Side-chain replacements in a nanobody against a bacterial phosphoesterase

A proline in a surface loop of the target, a bacterial phosphoesterase, marks the site studied here. The starting binder, a 118-residue nanobody, gathers side chains from CDR1 and CDR2 around its ring, while CDR3 lies against neighboring strands. All structures and binding effects are computed estimates that experiments would have to confirm.

Target sequence: MKKLAVISDIHDNLANLDKALQYILKKTEVNYLIFTGDGQSFEVWQKIDQLPFPTFGAIGNADVTLVDRLKDLKNIKIFDPLGKIEIANRKIIFNHYPDIVKQALNSTEKKYDLALHGHTHQPWEEYYQGTRILNPGNIANLLYSPSFALIDLDDMKSKLIFLNEI

Starting nanobody sequence: QVQLQESGGGLVQAGGSLRLSCAASGTISEFFYAGWYRQAPGKERELVAGINLTGSAYYADSVKSRFTISRDNAKNTVYLQMNSLKPEDTAVYYCAAFSLEEPSYEYWGQGTQVTVSS

Predicted starting complex, target first:
Amino acid sequence: MKKLAVISDIHDNLANLDKALQYILKKTEVNYLIFTGDGQSFEVWQKIDQLPFPTFGAIGNADVTLVDRLKDLKNIKIFDPLGKIEIANRKIIFNHYPDIVKQALNSTEKKYDLALHGHTHQPWEEYYQGTRILNPGNIANLLYSPSFALIDLDDMKSKLIFLNEI
Amino acid sequence: QVQLQESGGGLVQAGGSLRLSCAASGTISEFFYAGWYRQAPGKERELVAGINLTGSAYYADSVKSRFTISRDNAKNTVYLQMNSLKPEDTAVYYCAAFSLEEPSYEYWGQGTQVTVSS
Repeated sequence: MKKLAVISDIHDNLANLDKALQYILKKTEVNYLIFTGDGQSFEVWQKIDQLPFPTFGAIGNADVTLVDRLKDLKNIKIFDPLGKIEIANRKIIFNHYPDIVKQALNSTEKKYDLALHGHTHQPWEEYYQGTRILNPGNIANLLYSPSFALIDLDDMKSKLIFLNEI
Repeated sequence: QVQLQESGGGLVQAGGSLRLSCAASGTISEFFYAGWYRQAPGKERELVAGINLTGSAYYADSVKSRFTISRDNAKNTVYLQMNSLKPEDTAVYYCAAFSLEEPSYEYWGQGTQVTVSS
């Protein structure tokens, strides 16, 4: 069984990040994590960089001033402009922005199993040109209740985890 | 081509110890993450332990305090020290790793059998 955690839009809320990561590390069997951006502080990125499983990231609008410092992180693999990974035989693309993800789907004949984004802070799921697009919501507790997503890569079922319910 | 090769499996009595090794061969010599999985007959493959490039480690609850994962970056090799082995640890153990190349791709070994007799 292979599980993916997807987090986004932390905006320097270290307390909520710690709560999410403790749940992921202690209460789930997550094998991979994708962070779709907007950590806002270097400290957020450092905490994610310390995770003991494969971790992949995208740069969000709140991270622009951090880009040079983020190059010092050793464990997280950060993608710009587009994340492309293959894990558990699933082809996944991601970016912070939903329009960048849709643009990538328009410009390729390849099929992807999953596309991920953040930015809007709203947990969201849709199909676009045969590919599932998912936003895990925001950790920050901005605009919408804080959440993240867990995805089972064997059957592609997803579960939204609200921080107030853990 | 990158290939992962496990070694160190075998038959051991309960309470004993084994050390598994996973070495990369071929043209890629670096991983940013490596992990050990196991699969017992009739069960799903499960993650046992994982380690990132800087040495932070994860352990499944069933093996905490008994198993230790480590890596030797100079040799591009990952180890699993298994102490206080139980019959329940009997399984095929697989090494998996991610290369630093793009796109990121997960490589798997062929597996090594560990059998713990009571």

Residues are numbered sequentially along each chain, without an antibody numbering scheme. The proline is target P52, part of a nonpolar patch that includes F53, P54 and F56. Each mutant is built on and compared with the template, meaning the best design up to that point.

The CDR2 replacement L53I appears to impair predicted binding to the target. In the template, the backbone of L53 forms a hydrogen bond with target N75, whereas the mutant cannot be placed reliably on the target. Isoleucine branches closer to the backbone than leucine does and might disturb the loop, although no contacts are available to test this inference. The template is unchanged.

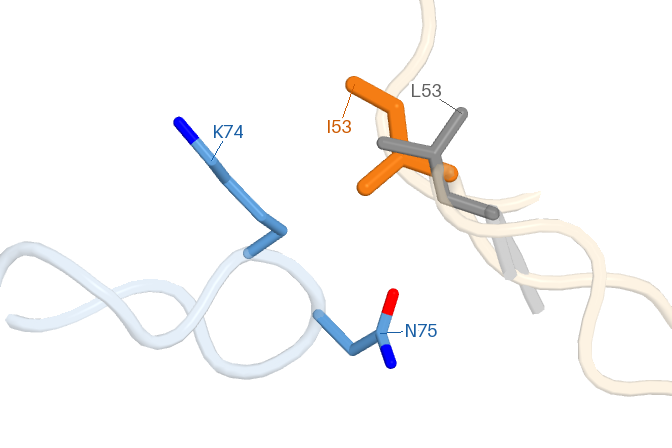
The L53I replacement near target K74 and N75, with the old side chain in gray, the new one in orange and target residues in blue. In every panel, a dashed line is a polar contact in that particular model; the text follows the consensus of the predictions, so the two can differ.

In terms of predicted binding, combining L53W, A57T and Y58R in CDR2 with F98E in CDR3 makes the binder far inferior to the template. No dependable complex emerges. In the template, Y58 rests on target P52, A57 grazes it, and F98 lies against target Y32, P54, F56 and I87. A carboxylate would suit that largely nonpolar pocket poorly, but the loss cannot be assigned to one replacement. None is kept.

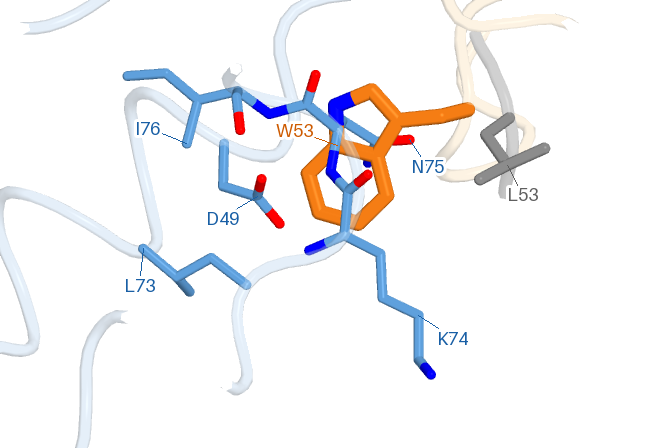
L53W near target K74, N75 and I76, with the mutant laid onto the template's pose.

For the CDR3 mutant Y105D, the interface is predicted to bind far better. Y105 makes only marginal contact with target E86, and the aspartate brings a like charge close to it, so the local contacts do not explain the gain. Elsewhere, binder F32 and P103 come to rest on target K77 and binder L53 on target K74, while binder N52 moves off target P52. Removing the bulky ring may let the loops settle differently. This mutant becomes the template.

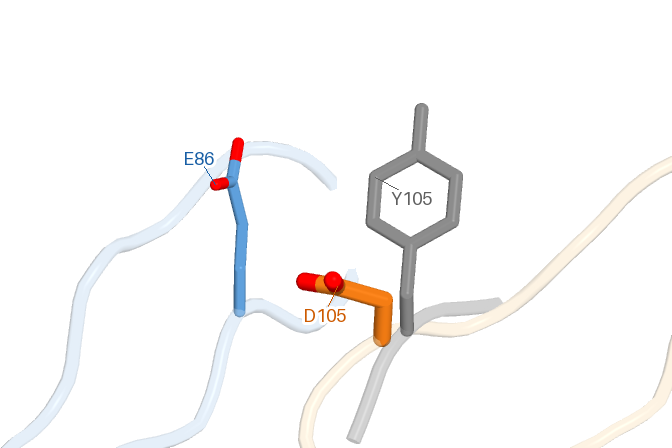
Y105D beside target E86.

Together, L53Y and A57T in CDR2 and F98V and S104G in CDR3 appear to impair predicted binding severely. The model finds no convincing placement for this mutant. Valine would fill less of the pocket occupied by F98, and glycine lacks the hydroxyl with which S104 bonds to the backbone of target K84. These effects are not separated from those of the CDR2 changes, and the template stands.

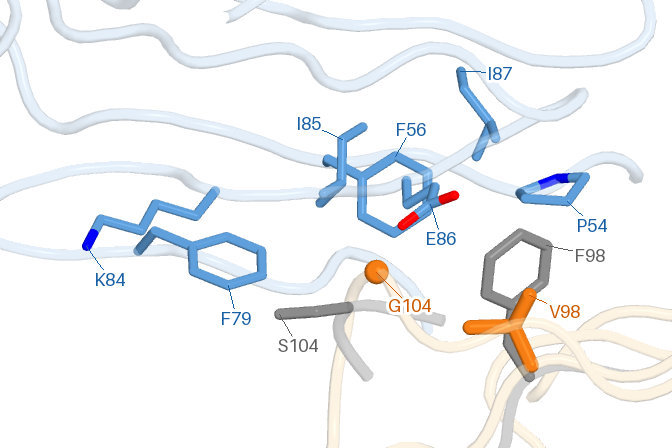
F98V and S104G near target P54, F56, K84 and E86, with the mutant laid onto the template's pose.

Pairing Y33W in CDR1 with Y58Q in CDR2 presumably makes the binder superior to the template in modelled binding. Y33 lies against target P52, F53 and P54. The tryptophan keeps the contacts with F53 and P54 and forms a hydrogen bond to the backbone of P52, as suits a broad ring with its own NH donor. Binder Q58 touches target F53 as well as P52, where Y58 reaches only the proline. A backbone bond between framework R45 and target M1 is lost. Either replacement could supply the gain, and both pass into the new template.

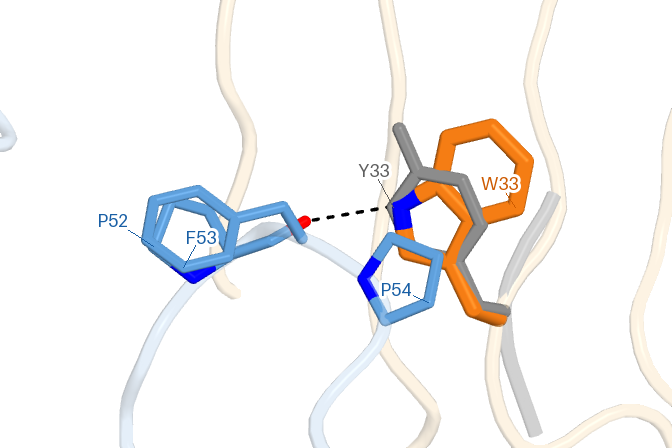
Y33W against target P52, F53 and P54.

For the mutant with W33I in CDR1 and P103W in CDR3, the computed interface binds far worse. Its position on the target is uncertain. Isoleucine has neither the flat face nor the donor that W33 presents to the target's proline loop, and tryptophan is much larger than P103, which fits against target K77 and F79. Lost contact and crowding are both plausible causes. Neither replacement is retained.

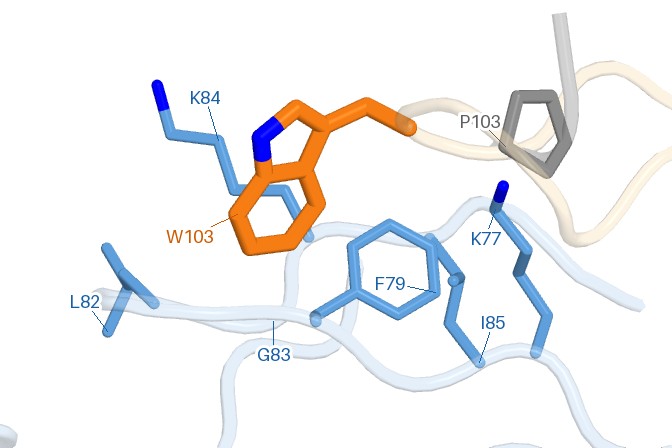
P103W near target K77, F79 and K84, with the mutant laid onto the template's pose.

The CDR3 replacement L100D appears to weaken predicted binding. In this template L100 only brushes target K77. The aspartate bonds to that lysine through its backbone but forms no salt bridge, and binder S104 loses its hydrogen bond to the backbone of target K84. In this setting the new charge may go uncompensated while unsettling the rest of the loop. The template keeps its leucine.

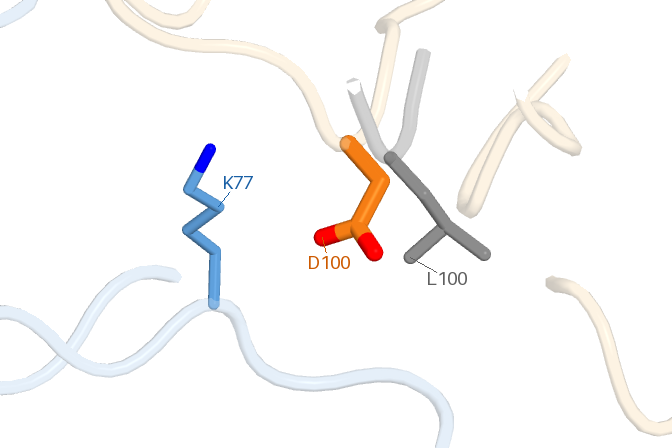
L100D beside target K77.

With L53A and S56D in CDR2 and F98Y and S104V in CDR3, the binder is predicted to be far inferior to the template. A53 keeps the backbone bond to target N75 but no longer reaches target K74, and D56 lacks the bond from S56 to the backbone of target Q50. Y98 gains a hydrogen bond to target Y32 but leaves target F56. V104 trades the serine's bond to target K84 for contact with target F56, K77 and F79. A new salt bridge between binder E102 and target K77 evidently does not offset the combined changes, and the mutant is dropped.

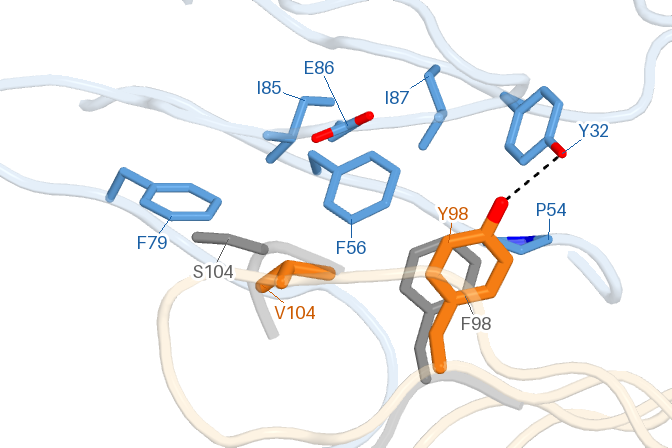
F98Y and S104V among target Y32, P54, F56, F79 and I87.

For the CDR2 mutant L53M, the modelled interface binds far worse. Like leucine, methionine lies against target K74 and bonds through its backbone to target N75, so the immediate contacts offer no explanation. The losses are distant: binder S104 gives up its bonds to the backbone of target K84 and E86, and framework E44 its bond to target M1. This suggests a shift in how the whole nanobody sits. L53 stays.

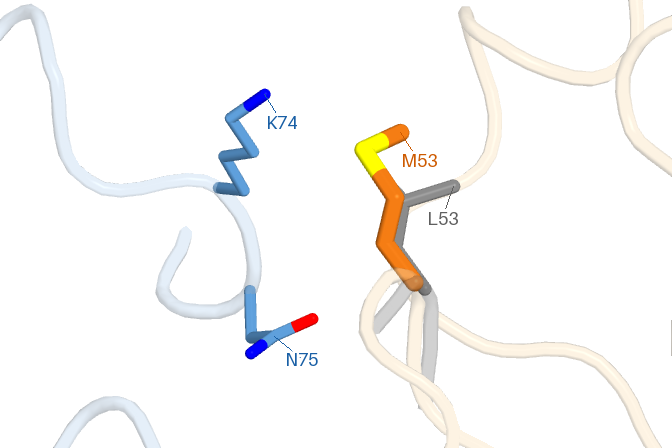
L53M beside target K74 and N75.

The combination of S56N and A57T in CDR2 with L100D and S104G in CDR3 appears to improve predicted binding. N56 rests on target Q50 and P52 without the serine's hydrogen bond, and T57, like the alanine, hardly meets the target. D100 now forms a salt bridge with target K77, and G104 preserves the backbone pairing with target E86 while giving up the bond to K84. Because L100D alone is unfavorable, its value seems to depend on its neighbors. Glycine may free the loop to bring the charges together, though no mutant isolates this effect. All four replacements enter the template.

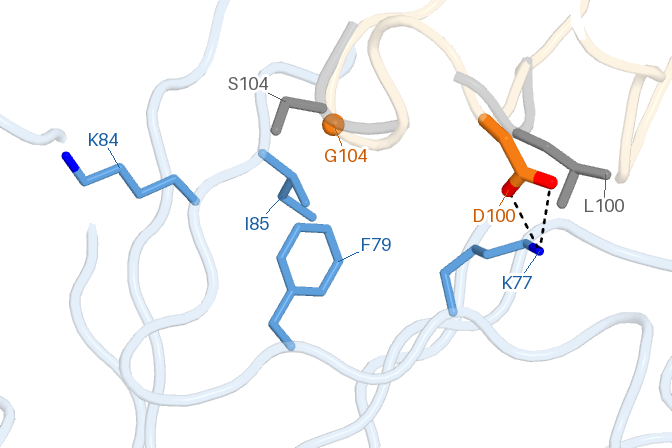
S104G and L100D near target K77, F79, K84 and I85.

In terms of predicted binding, the CDR1 replacement E30S leaves the binder about on par with the template. Neither glutamate nor serine makes a lasting contact with the target, which probably explains why removing the charge matters so little. The template retains E30.

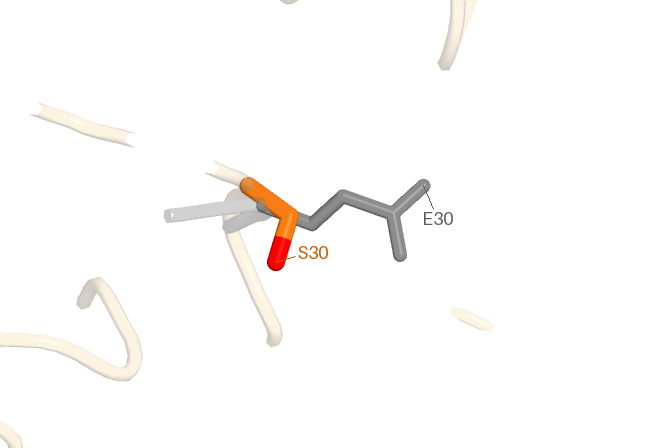
E30S, with no target residue close enough to be drawn.

For the mutant carrying G50S in CDR2 and D100L, P103I and D105E in CDR3, the interface is computed to bind far worse. S50 adds a hydrogen bond to the backbone of target P52, but L100 cannot keep the salt bridge with target K77. I103 lies on target K84, away from the proline's partners K77 and F79, and E105 still places a like charge near target E86. Framework Y37 also loses contact with target K2. A rearranged CDR3 may be responsible, but no single cause is established, and the template is kept.

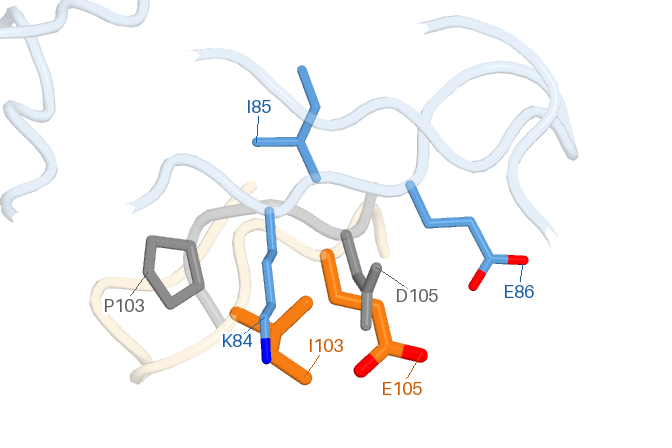
P103I and D105E near target K84, I85 and E86, with the template laid onto the mutant's pose.

The CDR2 replacement T54S appears to have essentially no effect on predicted binding. Serine preserves both the backbone and the side-chain hydrogen bonds to target N75, losing only the threonine's close packing with target K74 and N75. The hydroxyl therefore seems more important than the methyl group. With no clear gain, T54 remains.

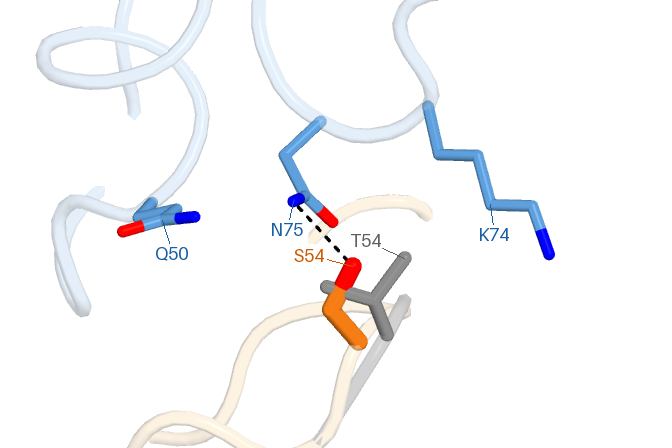
T54S near target Q50, K74 and N75.

Combining L53Y with T54S in CDR2 presumably leaves the binder level with the template in modelled binding. Y53 reproduces the leucine's contact with target K74 and its backbone bond to N75, and S54 again holds N75, although binder N56 slips off target Q50. Since T54S alone is neutral, this template seems to tolerate tyrosine at 53. Bulk alone is thus unlikely to explain the earlier losses at this position. The template is unchanged.

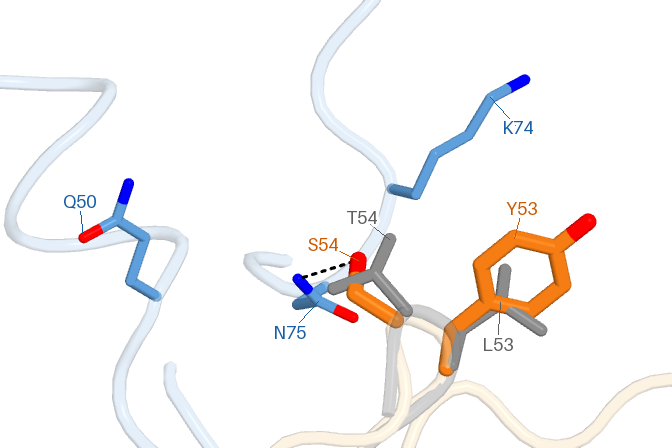
T54S and L53Y near target Q50, K74 and N75.

For the CDR3 mutant E106N, the predicted interface binds worse. E106 lies against target Y32 and forms a hydrogen bond with it, whereas the shorter, neutral asparagine finds no stable partner. Framework Y37 and E44 also lose their contacts with target K2 and M1, respectively. The glutamate's reach and charge may help secure this edge of the interface, and it is retained.

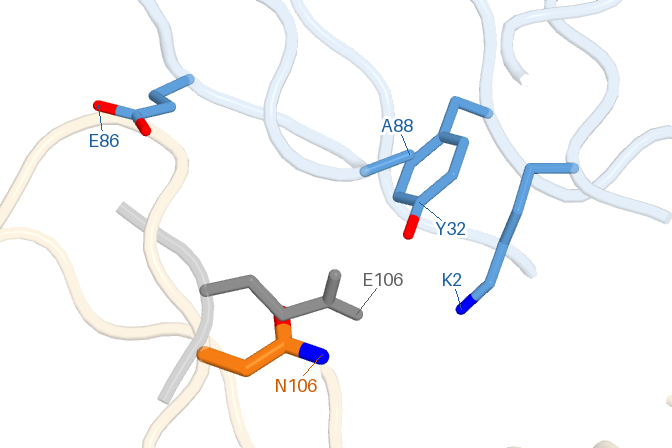
E106N near target K2, Y32, E86 and A88.

Taken together, T54S and Q58L in CDR2 and D100T and G104N in CDR3 appear to impair predicted binding. S54 keeps its bonds to target N75, while L58 touches target P52 but no longer F53. T100 exchanges the salt bridge with target K77 for a backbone hydrogen bond. N104 engages target K77 and F79 but loses the backbone pairing with E86, and binder P103 leaves target F79. As T54S alone is neutral, the cost probably lies among the other replacements. The mutant is not adopted.

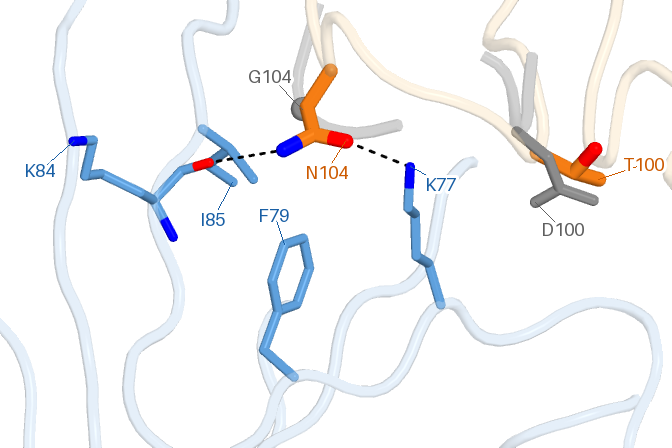
G104N and D100T near target K77, F79, K84 and I85.

The best design overall carries Y33W, S56N, A57T, Y58Q, L100D, S104G and Y105D. It is predicted to bind far better than the starting nanobody, and its interface is modelled with confidence.

Final nanobody sequence: QVQLQESGGGLVQAGGSLRLSCAASGTISEFFWAGWYRQAPGKERELVAGINLTGNTQYADSVKSRFTISRDNAKNTVYLQMNSLKPEDTAVYYCAAFSDEEPGDEYWGQGTQVTVSS

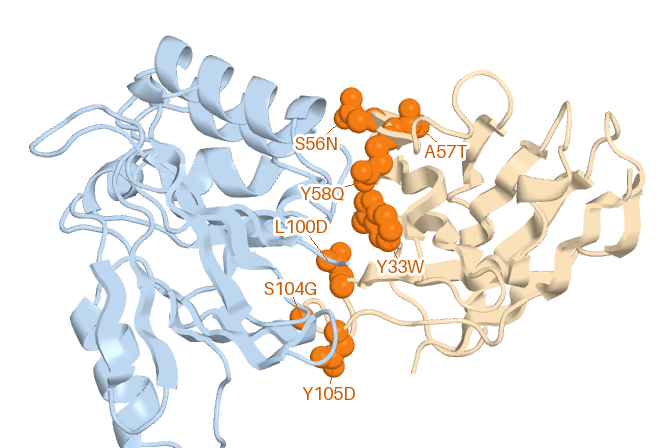
The final complex, with the target in pale blue, the binder in pale orange and the side chains that differ from the start as orange spheres.

The predictions favor a binder that covers the target's nonpolar patch with aromatic rings: tryptophan at 33 on target F53 and P54, and phenylalanine at 98 against target Y32, P54, F56 and I87. Asparagine at 56 and glutamine at 58 flank target P52, though neither is assessed alone. Target N75 is served by a small hydroxyl side chain at 54, either threonine or serine, and target K74 by leucine at 53, with tyrosine tolerated in the final setting.

In CDR3, the predictions favor aspartate over tyrosine at 105, despite nearby target E86, and glutamate at 106 to reach target Y32. They also favor proline at 103 on target K77 and F79, and aspartate at 100 opposite K77 when accompanied by glycine at 104 and the changes at 56 and 57. They argue against isoleucine or methionine at 53, asparagine at 106, and aspartate at 100 introduced alone. Every mutant that replaces F98 or P103, or puts a larger residue at 104, also fares worse in the predictions, but each carries other changes, so these warnings are less certain.